# Mutating a minibinder against GldH

The target was the gliding motility lipoprotein GldH from a Bacteroidota bacterium.

Target sequence: MFEKNISIVKSSWKNSDKIKLEVDIQDTSATYNVYINVRHSTIYPYSNLWVMVTTTSPGGNSQKQRVEIPLADEEGAWHGEGMGDVWDLKYLAQQNAIFNQKGKYSLEFEQIMRQDPLDGIMAMGLRVEQTTPIN

Starting binder: MLKEILEKVKKKYEEKKKEGYAAGLKAVAFSADPIYDLLNEEEKKEYIKHETDLVNAYKALFDESASVIEKNKNAEDKVQEFFAFLEKVIAKQ

In silico complex, binder last:
Amino acid sequence: MFEKNISIVKSSWKNSDKIKLEVDIQDTSATYNVYINVRHSTIYPYSNLWVMVTTTSPGGNSQKQRVEIPLADEEGAWHGEGMGDVWDLKYLAQQNAIFNQKGKYSLEFEQIMRQDPLDGIMAMGLRVEQTTPIN
Amino acid sequence: MLKEILEKVKKKYEEKKKEGYAAGLKAVAFSADPIYDLLNEEEKKEYIKHETDLVNAYKALFDESASVIEKNKNAEDKVQEFFAFLEKVIAKQ
């Protein structure tokens, strides 16, 4: 299981400040659940967070993907776990993912909201956990 | 499509504003989000100016040193300016 979170200085996320993480995958026969972790202020002004996720495989192939992370429901209730003025969400971005190469995968998060800097996101992270085999 | 979304936004705003202006402004932000992609490039630039004003009005609501009446009036004013902008966009169609 891999999990790492990167704090965002003063909760002020510039588009140009990409959050970078690496995960080492050694078992290409397993499946994985991939979570994007978001820590945000209770007063974050949006219901969602749009990010560009750039994944680079060990072979150097890169792909970009726009991901919408819903942070609240239509009624404004925050998802995830609240503690004081802070909310933590583990957003299941991909279930039963397969990594077809052994080695280090790099992921970058770039905020692509319409505000720059984006205020109220306190940390971004990645959690990668191997799923339980069906048999 | 824009007209229908705007009417939904207005309705949600009035409903949630009864709980406070912070809830009202969140309702505008949540329900107006689909509108941006329906706009041309010049309208998108103006939308962002209004969105920024709404975000600033929202943040100001949590400044306990400022007048509650003035903060609420500012929030209301920025919402109505945003609605007026969108009504102008609809009228061009």

Every structure and binding outcome described here came from computation, not from experiment.

## Helices 2 and 3 against the target's loops

The first mutant changed K to R at position 26, in the binder's helix 2, where the lysine only grazed the target's G76 and W78. Predicted engagement of the target intensified, and R26 was carried forward. The arginine lay against both residues and hydrogen-bonded to the G76 backbone, probably helped by the reach and flat shape of its guanidinium group.

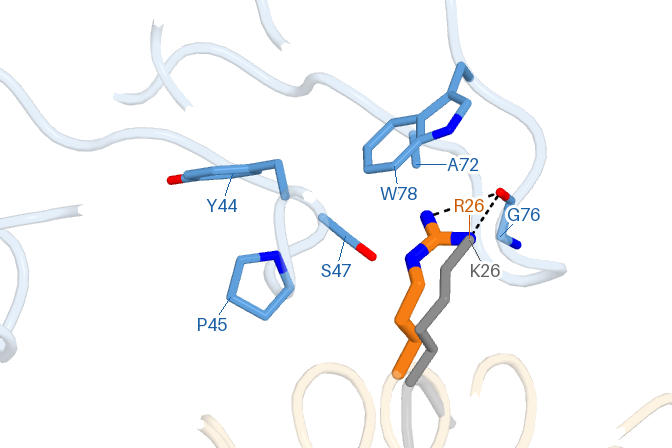
K to R at position 26 near the target's G76 and W78, with the old side chain gray, the new one orange and target residues blue. Only one of the repeated predictions is pictured each time, with dashes for its possible hydrogen bonds; the text counts only contacts that most of the models share.

In helix 3, Y to D at position 47 replaced a ring that just brushed the target's R114. Per the model, binding fell sharply relative to the best design so far, and the complex could not be placed reliably. So light a contact hardly explains this; the ring may instead have supported the binder's own fold.

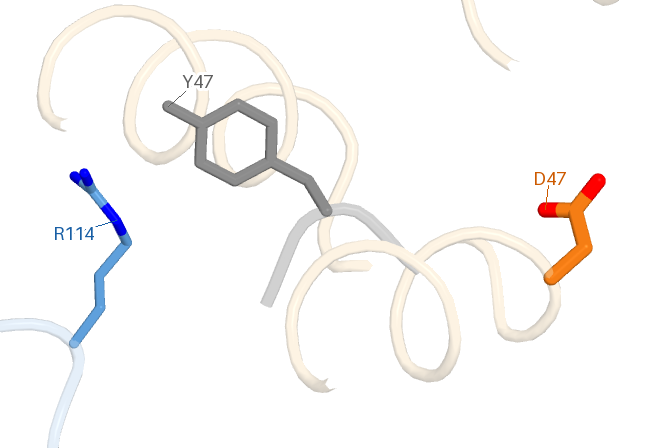
Y to D at position 47 near the target's R114, with the mutant laid onto the earlier design's pose.

Further along, Y to H at position 58 altered a residue resting on the target's I43, Y44 and P45. The modelled association was stronger than in the best design so far, and H58 was kept. Histidine retained I43 and P45, while the binder's R26, E51 and V55 gained contacts with the target's Y46. Although a few contacts were lost, the smaller ring may have let the helices settle better around this loop.

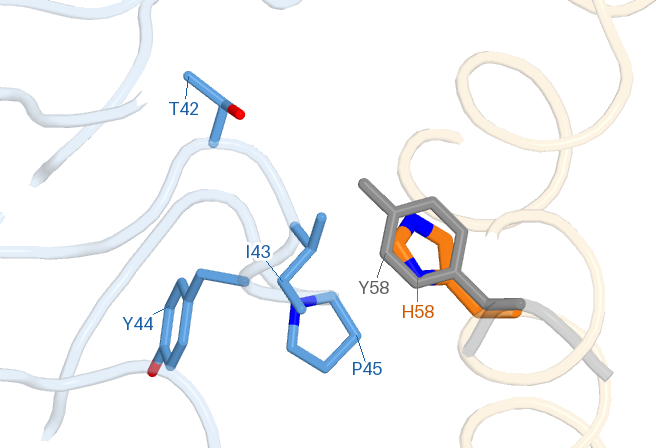
Y to H at position 58 beside the target's I43, Y44 and P45.

Back in helix 2, F to N at position 30 removed a ring lying against the target's S47. This likely made the binder neither tighter nor looser, and F30 stayed. Asparagine hydrogen-bonded to the side chain and backbone of S47, so polar bonds apparently could stand in for aromatic packing.

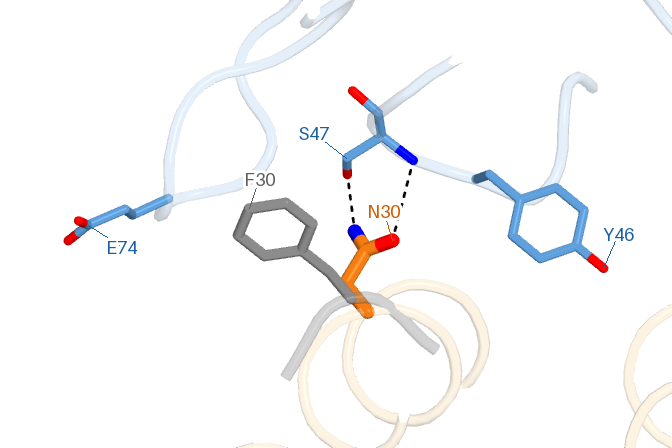
F to N at position 30 beside the target's Y46, S47 and E74.

## Helix 1 and the area around the target's R114

K to R at position 16 changed a helix 1 lysine that lay along the target's E75, forming a salt bridge and a backbone hydrogen bond. Predicted engagement waned greatly, and K16 was retained. Arginine preserved both polar links but lost the close packing, and the binder's R26 left the target's Y46. The bulkier tip may have fitted poorly, though these changes seem small for such a drop.

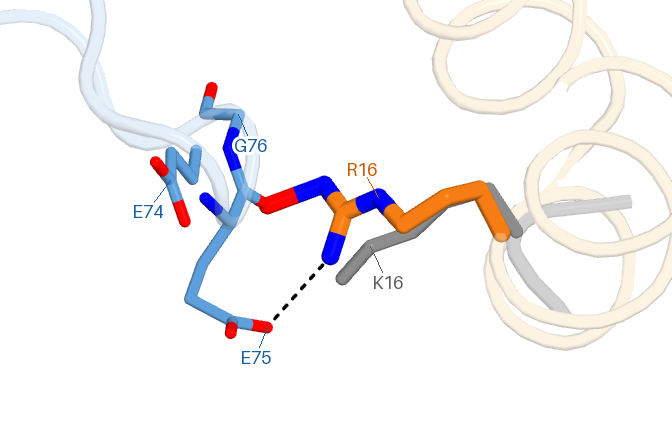
K to R at position 16 beside the target's E74, E75 and G76.

A to M at position 32 enlarged a helix 2 residue that had no lasting target contact. Computed binding rose far above that of the best design so far, and M32 was adopted. Methionine itself merely skimmed the target's R114, but the binder's neighbouring D33 gained hydrogen bonds to N48 and W50 on the target's strands. The benefit was plausibly indirect, through better seating of the helix.

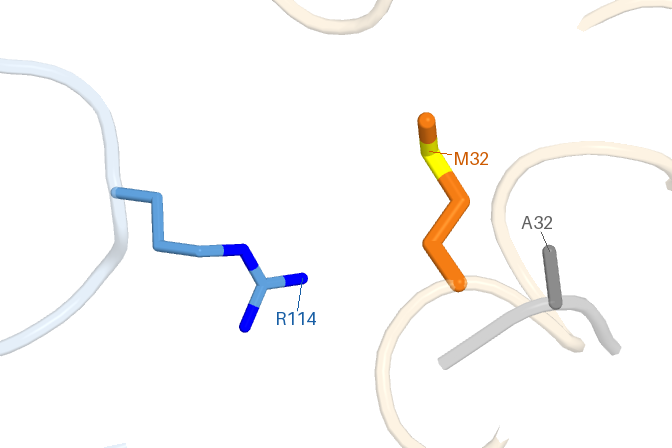
A to M at position 32 near the target's R114.

## The face of helix 3

One mutant combined H to W at position 58 with K to I at position 59. The histidine had touched the target's I43 and P45 and hydrogen-bonded to the I43 backbone, while the lysine paired with the target's D119. The predicted association was much weaker, with no dependable binding arrangement, and both mutations were dropped. Crowding by tryptophan or loss of the salt bridge could have been responsible.

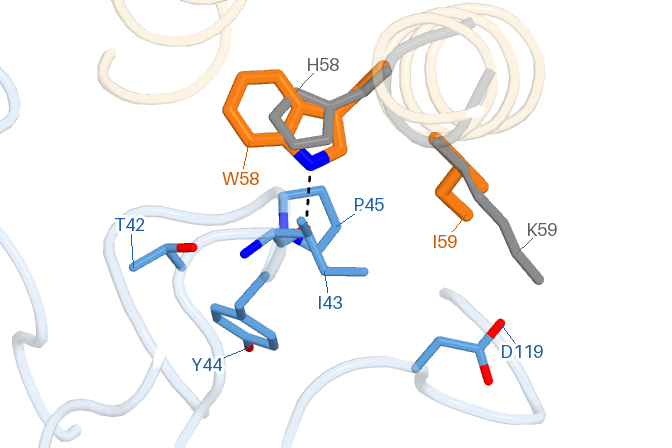
H to W at position 58 and K to I at position 59, with the target's I43, P45 and D119.

Another combined E to W at position 51 with T to H at position 52. The glutamate had hydrogen-bonded to the target's Y46 and formed a salt bridge with R114, and the threonine had hydrogen-bonded to the target's Q115. The pair was predicted to make a far looser binder and was discarded. No trustworthy complex emerged; bulky rings probably disrupted this polar network, though neither mutation was tested alone.

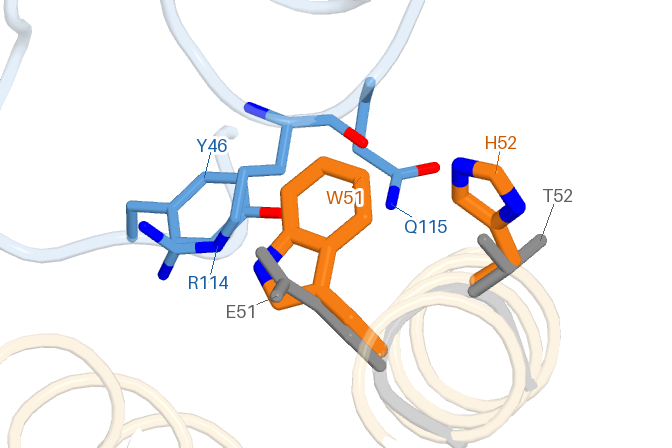
E to W at position 51 and T to H at position 52, laid onto the earlier design's pose near the target's Y46, R114 and Q115.

## Helix 4, helix 2 and the target's strands

K to E at position 88 reversed a charge in helix 4, at a site with no persistent target contact. Predicted engagement was essentially unchanged, and K88 stayed. Glutamate made no contact either, so the charge was presumably too remote to matter.

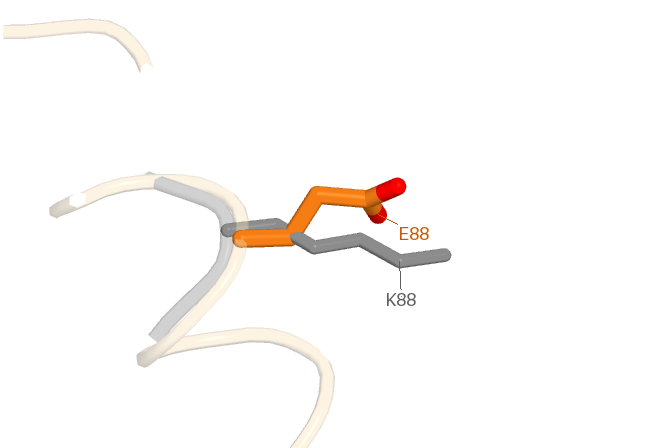
K to E at position 88, with no target residue close enough to draw.

A to M at position 29 came together with F to Q at position 30. The alanine had touched the target's Y46, and the phenylalanine now lay against the target's D73 and E74. Modelled binding moved neither up nor down appreciably, and neither mutation was kept. Methionine still met Y46, while glutamine hydrogen-bonded to the target's S47 and D73 backbone. Again, extra hydrogen bonds brought no net gain, perhaps because they only replaced bonds to water.

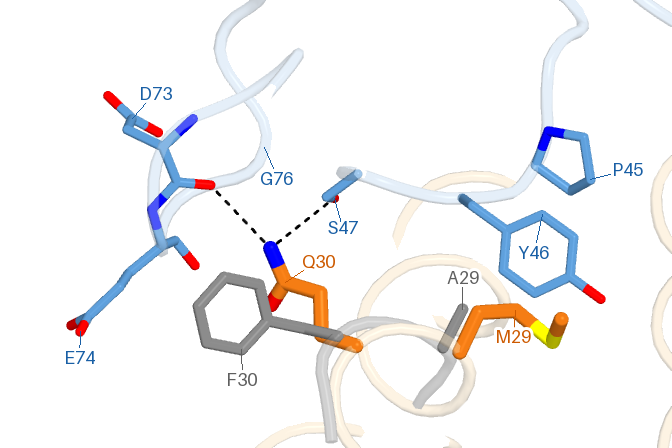
A to M at position 29 and F to Q at position 30, beside the target's Y46, S47, D73 and E74.

D to E at position 33 lengthened an acid that hydrogen-bonded to the target's N48 and W50 and paired with R114, despite the like charge of the target's E68 nearby. The computed association was far weaker than in the best design so far, so D33 remained. Glutamate held W50 but lost N48 and R114, and was still near E68. One extra methylene apparently carried the carboxylate out of register.

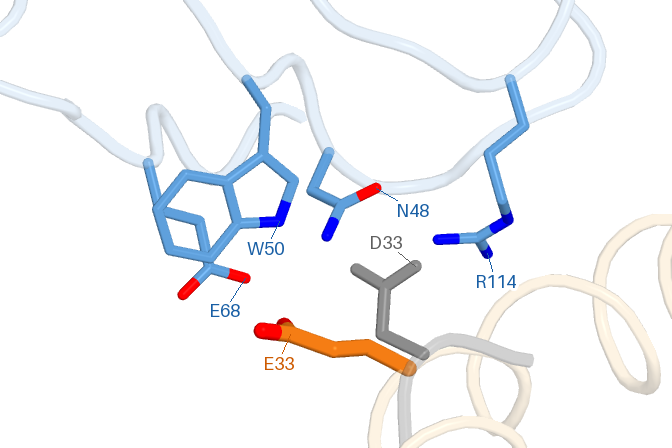
D to E at position 33 among the target's N48, W50, E68 and R114.

## Helix 1 and the binder's periphery

E to L at position 19 replaced a helix 1 residue with no regular partner on the target. This likely left the binder about as tight as before, and it was not adopted. Leucine also found no partner, so its hydrophobicity presumably went unused.

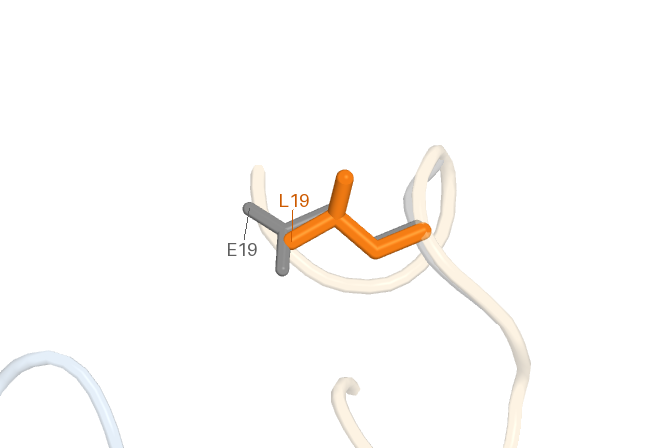
E to L at position 19, with no target residue near enough to show.

Y to F at position 13 removed a hydroxyl from another helix 1 residue lacking sustained target contact. Predicted engagement held roughly level, and Y13 stayed. Phenylalanine remained off the interface, suggesting that the hydroxyl mattered little for binding.

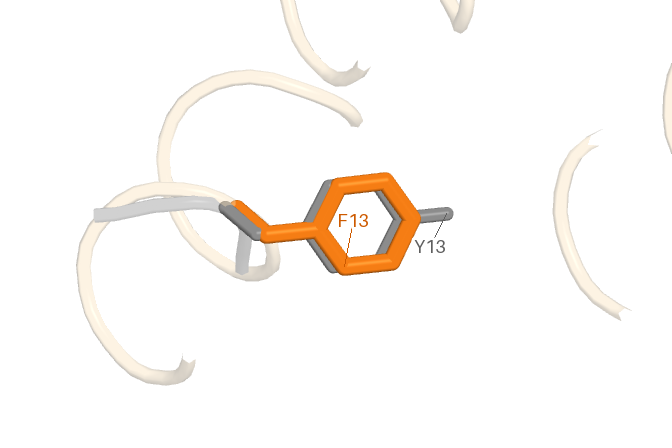
Y to F at position 13, with no target residue in drawing range.

K to Y at position 16 was paired with Y to W at position 47, changing the lysine bound to the target's E75 and the ring skimming the target's R114. Per the model, binding declined, and the pair was set aside. Tyrosine lay against E75 without the salt bridge or hydrogen bond, and the binder's K12 switched from E75 to E74. Tryptophan still only grazed R114. The lost lysine bonds were a plausible cause, but tryptophan may have contributed.

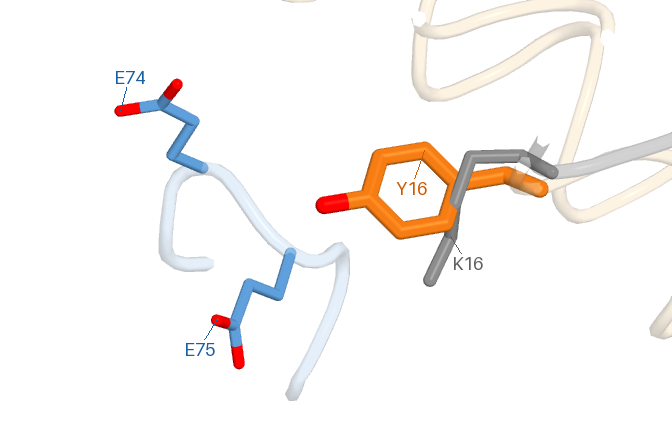
K to Y at position 16 beside the target's E74 and E75.

S to D at position 67 added a charge to a binder loop that had no stable contact with the target. The predicted association was about as strong as in the best design so far, which kept S67. Aspartate likewise stayed clear of the target, probably explaining the indifference.

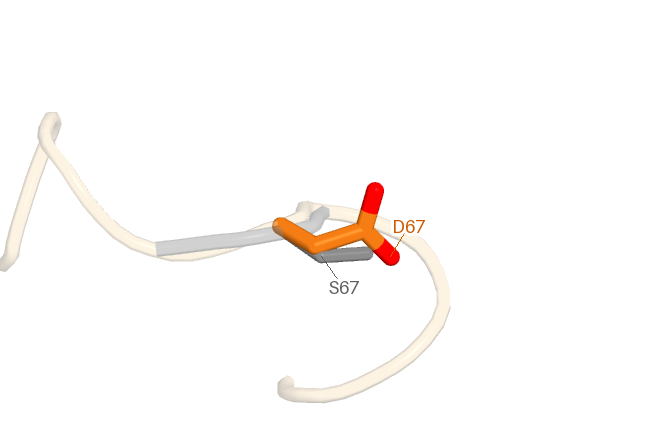
S to D at position 67, with no target residue close enough to appear.

## Around the target's P45 and Y46

A to I at position 29 accompanied Y to F at position 47. The alanine had rested on the target's Y46, and the tyrosine had lightly touched the target's R114. Together they likely made a tighter binder, and both were carried forward. Isoleucine reached the target's P45 as well as Y46, the binder's F30 shifted from E74 onto Y46 and G76, and F47 still only brushed R114. A branched side chain may have filled this spot better than alanine or methionine, but neither mutation can be credited alone.

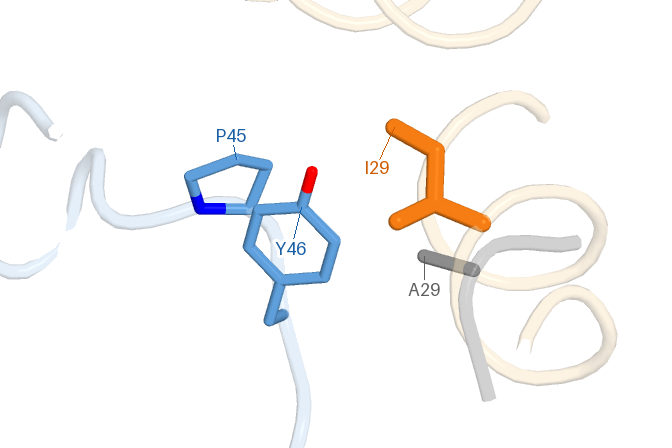
A to I at position 29 beside the target's P45 and Y46.

R to I at position 26 replaced the arginine that now spanned the target's P45, G76 and W78 and hydrogen-bonded to the G76 backbone. Predicted engagement waned, and R26 was retained. Isoleucine reached only P45, and hydrogen bonds from the binder's K16 to E75 and D33 to W50 also disappeared. As with lysine earlier, the site seemed to miss arginine's reach and hydrogen bonding.

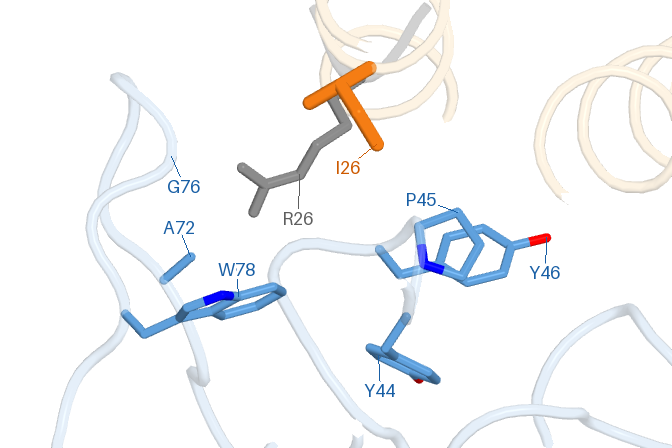
R to I at position 26 near the target's P45, G76 and W78.

## What GldH wants from a binder

The best design overall carried R26, I29, M32, F47 and H58. It was predicted to bind far better than the starting design, with a confidently modelled interface.

Final binder: MLKEILEKVKKKYEEKKKEGYAAGLRAVIFSMDPIYDLLNEEEKKEFIKHETDLVNAHKALFDESASVIEKNKNAEDKVQEFFAFLEKVIAKQ

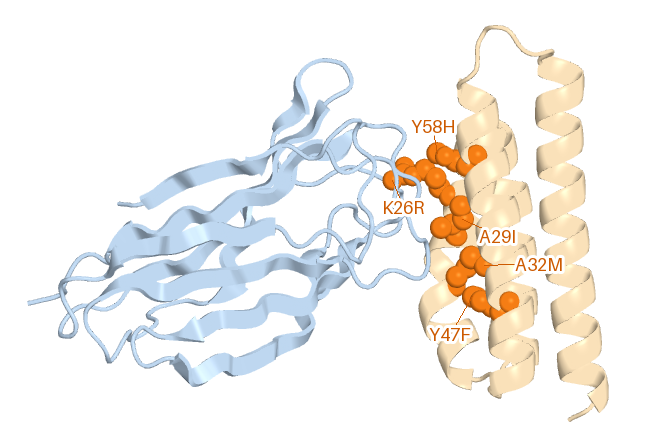
The final complex, with the target pale blue, the binder pale orange and the side chains that differ from the start as orange spheres.

The predictions favored covering the target's I43, P45 and Y46 with moderately sized side chains: histidine at binder position 58 and isoleucine at 29 (tested only with F47), alongside the unvaried V55 and F62. Position 30 accepted either a ring or an amide. At the target's loop from E75 to W78, they favored lysine at binder position 16 and arginine at 26.

Around the target's N48, W50 and R114, the predictions favored a short aspartate at binder position 33, methionine beside it at 32, and tyrosine or phenylalanine at 47. The binder's E51, T52 and K59 supplied polar partners for the target's R114, Q115 and D119, although they were changed only in double mutants.

The predictions argued against bulky replacements along that face of helix 3, aspartate at 47, and even conservative swaps at 16 and 33. The mutations at 13, 19, 67 and 88, away from the interface, made little predicted difference.